Aspartate is the residue to watch on this target: two of them sit close enough together for a single binder side chain to reach both. The target is the ribonuclease VapC from the Terrabacteria group, and the chain shown may be one domain of it.

Target sequence: MKLVDANVLLYAVDRGAEHHRVAKAWLDAAIAGPETVLMPWVSLLAFVRLVTHPSVYEHPLQVGQALDVVDGWLAAAAVVAPEPDARHAARLRELLDATGRGGNLVNDAHLAALALAHRASVVTFHSDFGRFPGVTWERPD

The aspartates are D108 and D128, both in helices, with H126 in a loop nearby. Around them the site is mixed. Loop residues E18 and H19 add a negative charge and a polar ring, R49 and R131 are positive, and L50 and V56 are greasy. H53, P54 and S55 form another stretch of loop.

The binder is a 63-residue minibinder with two helices that matter here. At the outset, the model can't place it reliably on the target.

Starting binder: NRFKYTEEEYEALLKFLRKKQQAILKKMEEGEGDSEELQAEFDALIDRYDELEDELEELRRSQ

This is the structural model for those sequences.
């Protein structure tokens, strides 16, 4: 299983991003493929917030357009939006205790905890997931 | 006057913050610098942009 970070979703939609072609090719192949693609709502909400934000993009999407993209992803047979289970807070504690830090790492620890629960690899262009014990991650190539 | 800037000054500040944000995004894509520091700066600029945009909207409603 693959669990998708928001930056992959953003680059896949943003034709002006340096990583656009790699992210789009990876995402299209993953959605069309046999392996489950986990798109957590924390990543989907980050996508919607940023792709519609005029500080980030000169020509942002309208909210309706951003939500149409999300609808398209969630309609794919391979795509599932996972929810935290009853052990999620305990996993967060273990992951954040291992780093000794909170703040900006809390969102990444949330993704890491979801990935552990599903035995999934986190797919991201960031390398911060190496800090979380037992978490596998990969960069689209 | 309860507004710190004119309408034109608010618009110029918002454009400036967007340019700064685009520069941070480019650094993040290229893998330059500390990713945690860049993420914190990115988030802070979103917050600053939203604050100024809210003030500009209030200014426009007050006219």

Each variant below is compared with the incumbent, the best design so far. Structures and outcomes alike are computed, and no experiment has checked them.

## Variant 1: E30R/Q39E

Position 30 is near the end of the binder's helix 1, and position 39 is in helix 2. With no trustworthy placement, the old residues have no contacts to describe. The two swaps leave the binder a much stronger one, by prediction, and both carry forward. R30 now lies against the target's E18 and forms a salt bridge with it, while E39 only grazes N104. Opposite charges meeting at E18 probably help, though the swaps came as a pair.

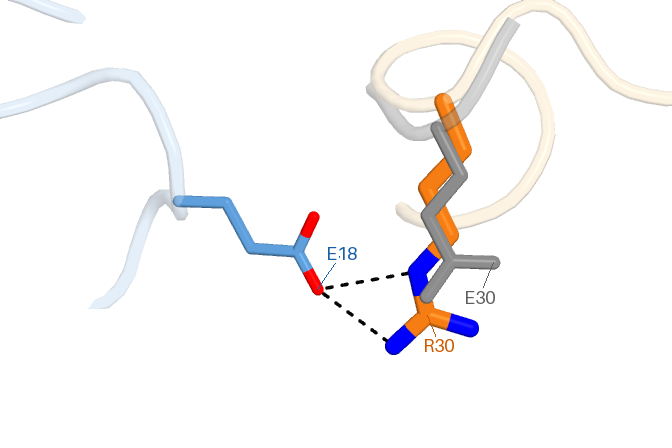
E30R beside the target's E18, with the old side chain in gray, the new one in orange and the target in blue. Dashes in these pictures mark polar contacts in a single prediction; the text follows the consensus of the predictions, so the two can differ.

## Variant 2: Q21H/R30Q

Both positions are in helix 1. In the incumbent, Q21 rests on S55 and V56, and R30 holds its salt bridge with E18. Predicted binding verdict, Q21H/R30Q in the binder: much worse. The incumbent stays. The model loses its grip on where the binder sits, so there are no new contacts to read. One likely factor is that glutamine, being uncharged, can't replace the salt bridge to E18.

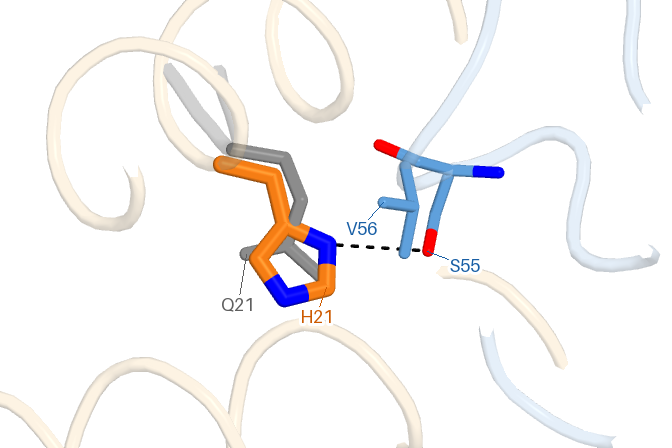
Q21H near the target's S55 and V56.

## Variant 3: E39K/A40D/I46T

All three are in helix 2. E39 and A40 lightly touch N104, while I46 rests on H53. Honestly, the triple mutant looks like a big step backward in the predictions, and none of it is kept. Again no dependable placement emerges. Threonine is smaller and more polar than isoleucine, which may cost contact at H53, but the three swaps can't be separated.

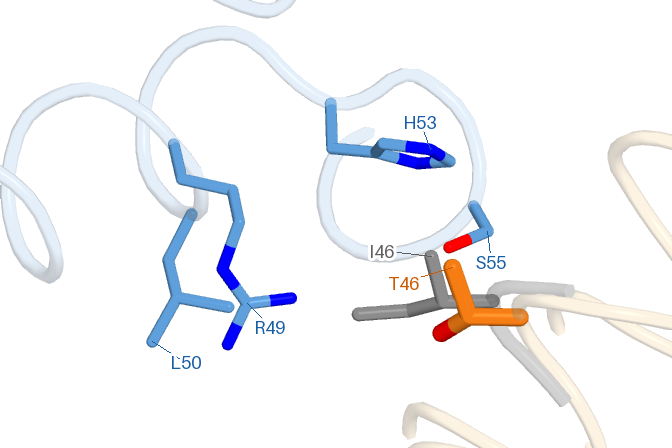
I46T, laid onto the earlier design's pose, near the target's R49, L50, H53 and S55.

## Variant 4: S35R/L45N

S35, at the start of helix 2, just brushes D128. L45, further along, has no steady contact with the target. The interaction made by the S35R/L45N variant is predicted to gain strength over the incumbent, and both swaps carry forward. R35 forms salt bridges with D108 and D128 and lies against H126. N45 still touches nothing steadily. Elsewhere, Q21 no longer rests on V56, and E36 gives up a salt bridge with R131. A positive charge between two aspartates is the natural explanation, though L45N came along with it.

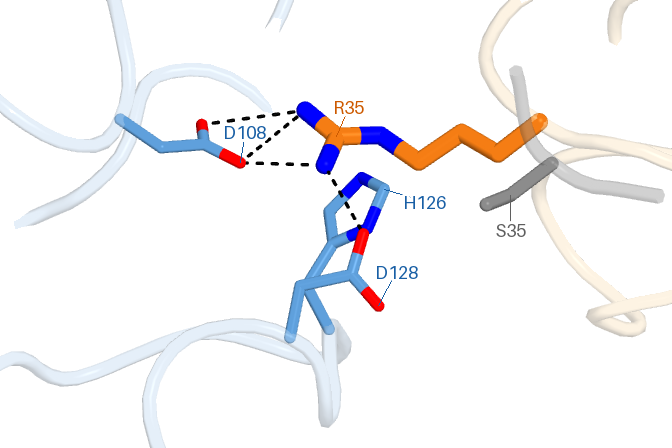
S35R near the target's D108, H126 and D128.

## Variant 5: E29D/R30V/I46L

E29, in helix 1, lies against Y11, A17, E18 and H19. Its side chain hydrogen-bonds to the backbone of E18 and H19, and its own backbone bonds to H19. R30 pairs with E18, and I46 in helix 2 covers H53. The three swaps leave a much weaker binder, the model predicts, so the incumbent stands. D29 keeps Y11 and H19, now with a hydrogen bond to Y11, but drops A17 and E18. V30 has no steady contact. L46 touches L50 as well as H53, and E36 regains R131. Valine has no charge to offer E18, a plausible part of the loss.

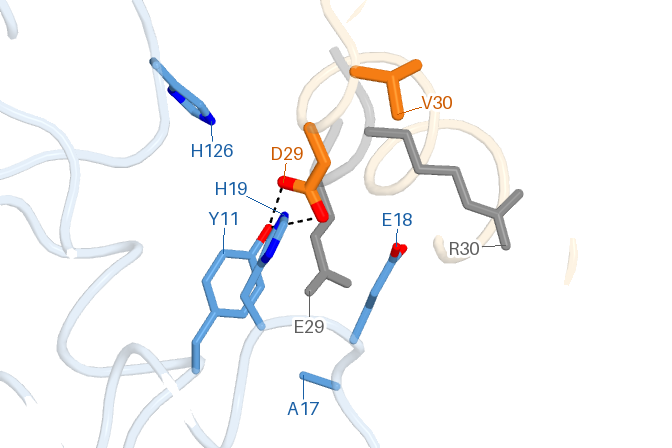
E29D and R30V near the target's Y11, A17, E18, H19 and H126.

## Variant 6: E36G/D43G/D50K

These helix 2 residues each have a polar partner. E36 makes a backbone hydrogen bond to N104, D43 a salt bridge with R49, and D50 a hydrogen bond to H53. Predicted binding verdict, E36G/D43G/D50K in the binder: much worse. The incumbent is unchanged. No reliable pose survives. Glycine at 43 has no charge for R49, which may contribute.

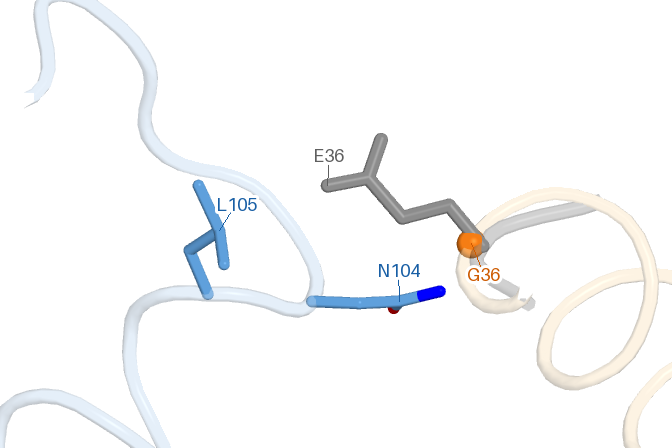
E36G, laid onto the earlier design's pose, near the target's N104 and L105.

## Variant 7: Q22M/E29S/I46Q

In helix 1, Q22 skims V56 and E29 makes its broad set of contacts from Y11 to H19. In helix 2, I46 rests on H53. Honestly, this triple mutant looks like a large step backward on prediction, and it is dropped. M22 still only skims V56. S29 keeps Y11 and the backbone bond to H19, but loses A17 and E18. Q46 stays on H53 and adds a hydrogen bond to R49. E39 now rests on N104, while R30 loses its packing against E18 and Y49 comes off H53. Serine's short side chain probably reaches less of the loop.

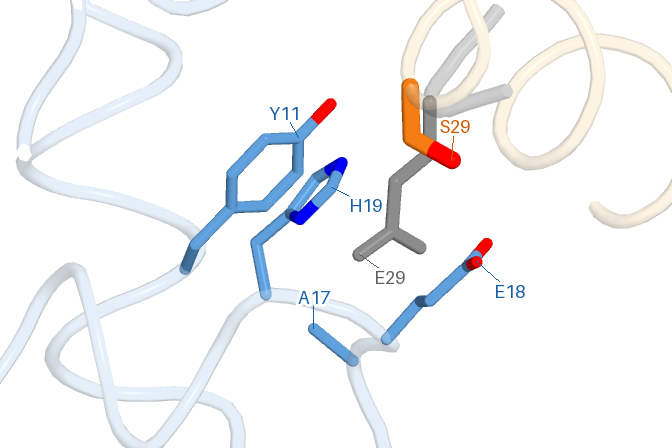
E29S near the target's Y11, A17, E18 and H19.

## Variant 8: E29D/R30I

This pair revisits the end of helix 1, where E29 spans Y11 to H19 and R30 pairs with E18. The interaction made by the E29D/R30I variant is predicted to lose much of its strength against the incumbent, which remains in place. D29 again keeps only Y11 and H19, I30 finds no steady partner, and E39 gains contact with N104. Here I46 is untouched, so a change at 46 isn't needed for a loss of this size. Isoleucine, like valine, can't answer the charge on E18.

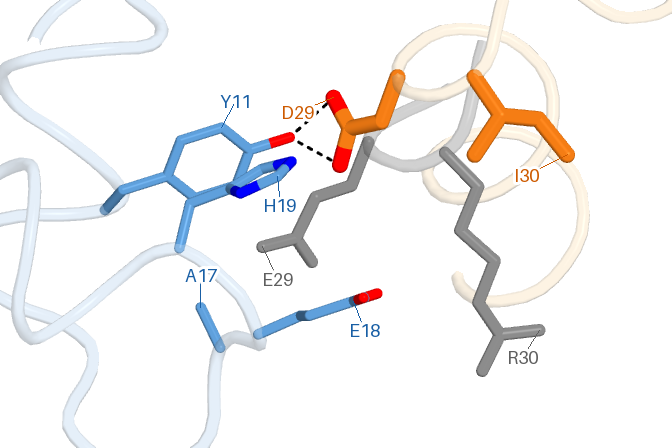
E29D and R30I near the target's Y11, A17, E18 and H19.

## Variant 9: E36H/I46K/D50T

Back in helix 2, E36 bonds to N104 through its backbone, I46 covers H53, and D50 hydrogen-bonds to H53. The swaps leave the binder much weaker by the model's estimate, and they go no further. The placement becomes unreliable. Lysine puts a charge where a greasy side chain had been, which may be one cause among three.

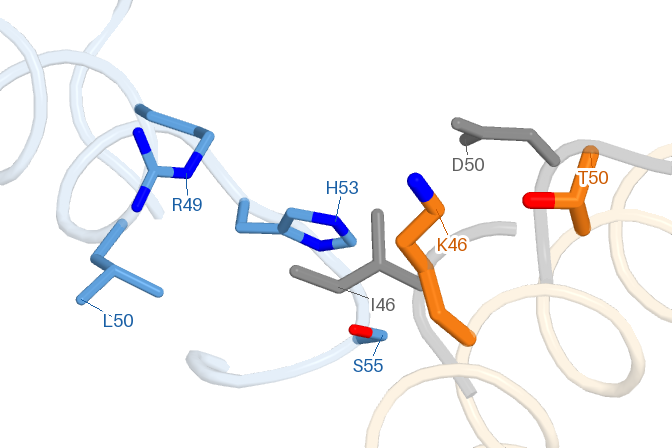
I46K and D50T near the target's R49, L50, H53 and S55.

## Variant 10: Q21E/E29P/E39D

Q21 rests on S55, E29 holds the Y11-to-H19 stretch, and E39 in helix 2 grazes N104. Predicted binding verdict, Q21E/E29P/E39D in the binder: much worse. The incumbent holds. No pose can be trusted here. Proline tends to disrupt helices, so E29P is a reasonable suspect, but not an isolated one.

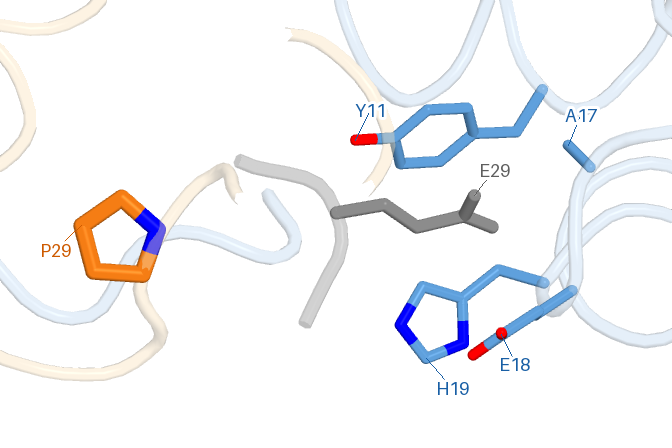
E29P, laid onto the earlier design's pose, near the target's Y11, A17, E18 and H19.

## Variant 11: D50Y/E53M

D50 hydrogen-bonds to H53, and E53, one turn further along helix 2, lightly touches P54. Honestly, the double mutant looks like a major step backward in the model, and neither swap is kept. Y50 lies against H53 without the hydrogen bond, and M53 has no steady contact. R18 picks up V56 and Y57, but D43 loses its salt bridge with R49 and Y49 comes off H53. The bulk of tyrosine may crowd its neighbors.

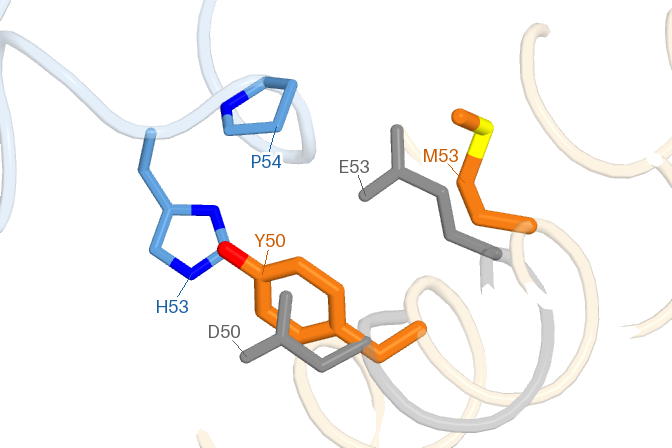
D50Y and E53M near the target's H53 and P54.

## Variant 12: L25M/E36Y/Y49W

L25, in helix 1, brushes L10, D14, V56 and Y57. In helix 2, E36 has its backbone bond to N104, and Y49 covers H53, P54 and S55. The interaction made by this variant is predicted to gain strength over the incumbent, and all three swaps carry forward. M25 settles on V56. Y36 lies against N104, L105 and D128 and hydrogen-bonds to D108 and D128. W49 covers the same three residues as before. Tyrosine offers both a ring and a polar group, which plausibly suits this mixed patch, though credit is shared.

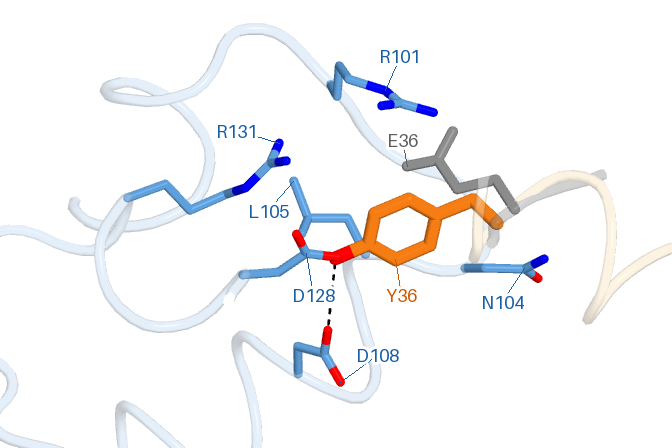
E36Y near the target's R101, N104, L105, D108, D128 and R131.

## Variant 13: M25A/E29I/I46Y

M25 rests on V56, and I46 on R49 and H53. E29 keeps its many contacts, despite sitting near the like-charged E18. The swaps leave a much weaker binder, according to the model, and the incumbent stays. The whole pose shifts. A25 only skims V56, I29 turns to N7, L10, Y11 and L50, and Y46 keeps H53 alone. R18 and Q21 gain contacts around V56 and Y57, while R30 comes off E18 and R35 loses D108 and H126. Isoleucine can't replace the polar bonds of E29's side chain, one likely factor.

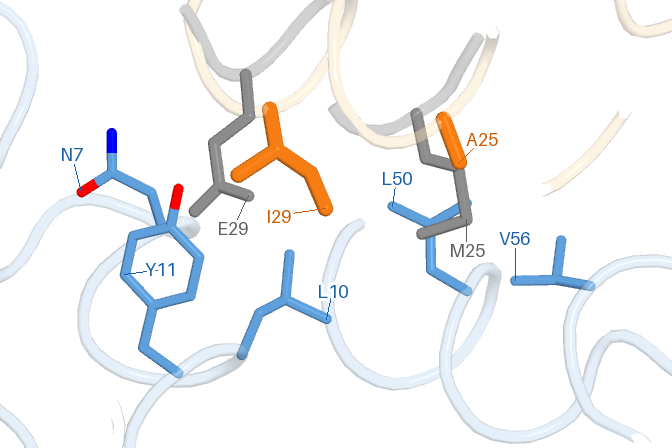
E29I and M25A, with the old binder laid onto the new pose, near the target's N7, L10, Y11, L50 and V56.

## Variant 14: K15L/K20R

Both lysines are in helix 1, and neither has a steady contact with the target. Predicted binding verdict, K15L/K20R in the binder: steady. The incumbent is retained without these swaps. L15 and R20 don't touch the target steadily either, which fits the flat result.

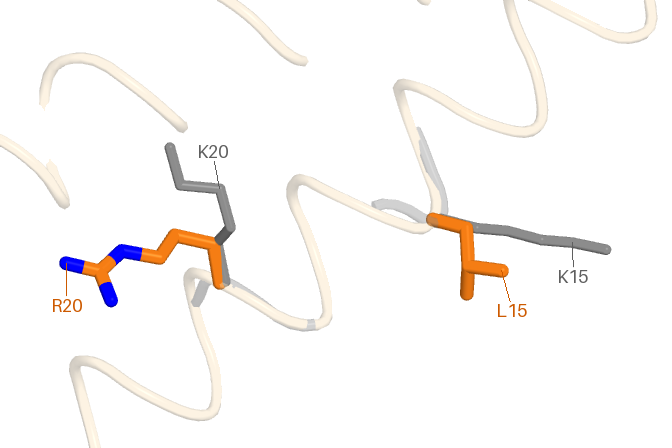
K15L and K20R, with no target residue close enough to be drawn.

## Variant 15: Q21E/R35D/I46T

Q21 rests on S55 and hydrogen-bonds to it. R35 has salt bridges with D108 and D128 and a hydrogen bond to H126, and I46 covers R49 and H53. Honestly, the triple mutant looks like a severe step backward by prediction, so the incumbent is untouched. The binder's position is no longer dependable. D35 would set a negative charge against two others, a likely source of repulsion.

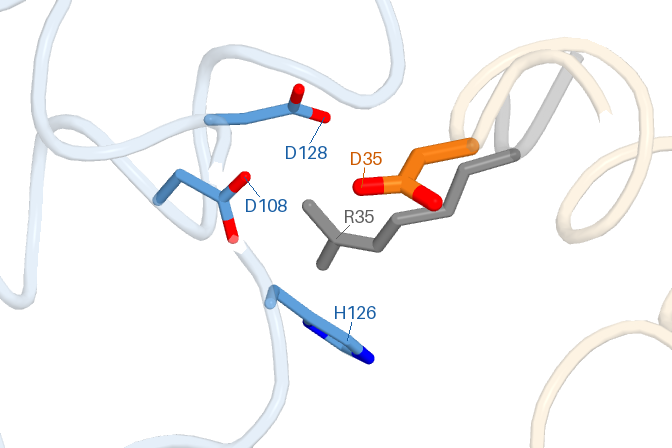
R35D, laid onto the earlier design's pose, near the target's D108, H126 and D128.

## Variant 16: R18E/R35K

The side chain of R18, in helix 1, hydrogen-bonds to the backbone of P54 and rests on S55 and the target's E58. R35 bridges D108 and D128. The interaction made by the R18E/R35K variant is predicted to lose strength against the incumbent, which stays. The new glutamate at 18 only skims P54 and S55. K35 keeps D108 and H126 and gains S127, but loses its salt bridge with D128, and Y36 lets go of D128 too. M25, M28 and I46 pick up small gains. Reversing the charge near the target's E58 probably hurts.

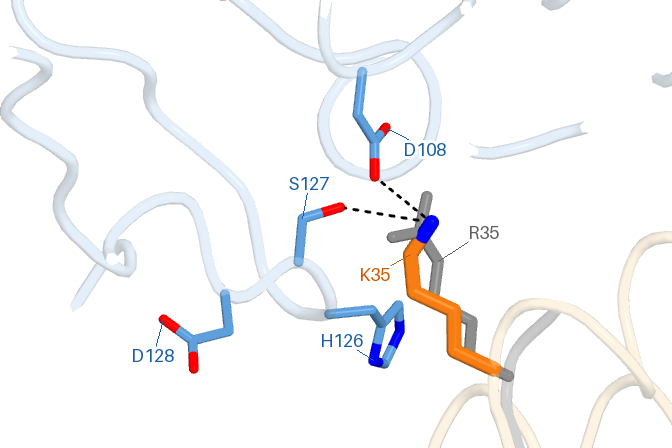
R35K near the target's D108, H126, S127 and D128.

## Variant 17: Q21N/I24L/F42L

In helix 1, Q21 bonds to and rests on S55, while I24 has no steady contact. F42, in helix 2, lies against L50 and V56. The swaps leave the binder stronger, the model predicts, and all three carry forward. N21 keeps the hydrogen bond to S55, L24 still touches nothing steadily, and L42 only grazes L50 and V56. I46 gains V56, E29 is no longer crowded by E18's like charge, and Y36 loses its bond to D128. The contacts don't clearly explain the gain; the smaller leucine may give I46 room.

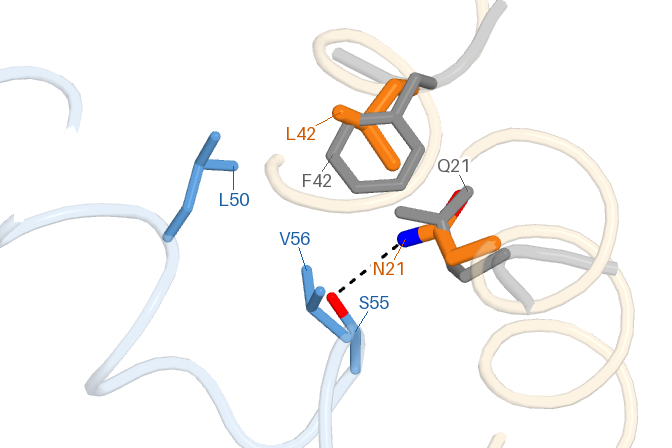
F42L and Q21N near the target's L50, S55 and V56.

## Variant 18: L42E/D50N

L42 skims L50 and V56, and D50 hydrogen-bonds to H53. Predicted binding verdict, L42E/D50N in the binder: much worse. The incumbent remains. Yet E42 skims the same two residues, and N50 keeps the bond to H53, so the contacts don't account for the drop. A charge beside greasy L50 and V56 is one possible reason.

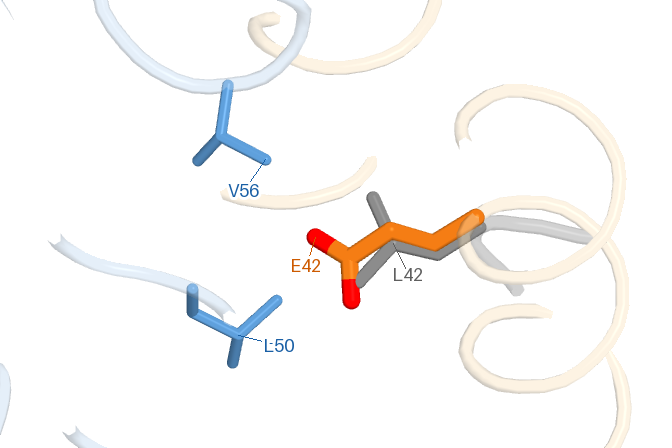
L42E near the target's L50 and V56.

## Variant 19: L17M/R35F/W49E

L17, in helix 1, grazes S55. R35 bridges D108 and D128, and W49 covers H53, P54 and S55. Honestly, the triple mutant looks like a steep step backward in the predictions, and it is set aside. No reliable placement remains. Phenylalanine has no charge for the two aspartates, which may be part of the problem.

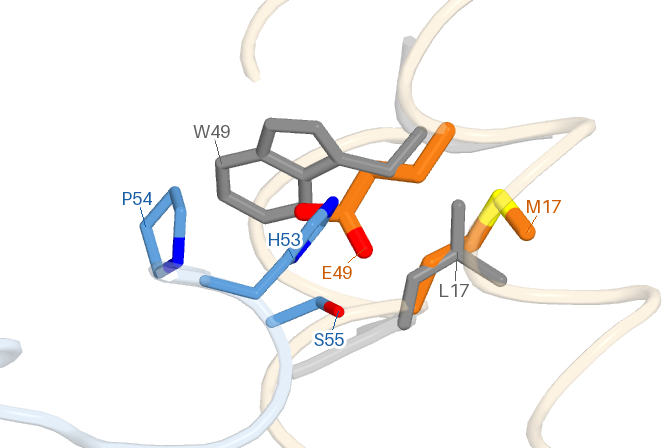
W49E and L17M near the target's H53, P54 and S55.

## The design that stands

The best design is the incumbent from variant 17, predicted to be far better than the start. It carries Q21N, I24L, L25M, E30R, S35R, E36Y, Q39E, F42L, L45N and Y49W.

Final binder: NRFKYTEEEYEALLKFLRKKNQALMKKMERGEGDRYELEAELDANIDRWDELEDELEELRRSQ

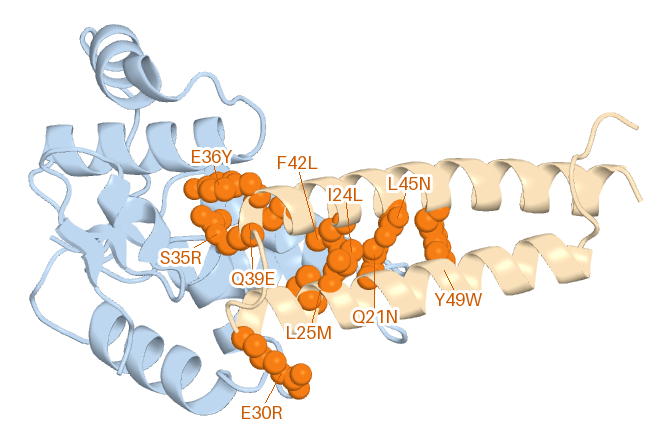
The whole final complex, with the target in pale blue, the binder in pale orange and the side chains that differ from the start as orange spheres.

## What this target wants from a binder

The predictions favor a positive charge at binder position 35, facing D108 and D128. Arginine does best there; lysine, aspartate and phenylalanine all appear in losing variants, always with company. Position 30 also favors arginine, to pair with the target's E18, while glutamine, valine and isoleucine fare badly in combinations.

Next door, glutamate at 29 is worth keeping: aspartate, serine, proline and isoleucine all come with large predicted losses, though never alone. Position 36 seems to suit tyrosine, which can both cover N104 and L105 and bond to D108.

Along the H53-to-V56 loop, the favored picture is an aromatic residue at 49, isoleucine at 46, a small polar residue at 21 and a greasy one at 25. Aspartate at 50 and arginine at 18 look worth keeping, as does aspartate at 43 for R49. Position 42 appears to prefer leucine to glutamate.

What to avoid, on these predictions, is negative charge facing the aspartates, uncharged residues opposite E18, and charge beside L50 and V56. Most swaps were tried in groups, so these are leanings to test one at a time.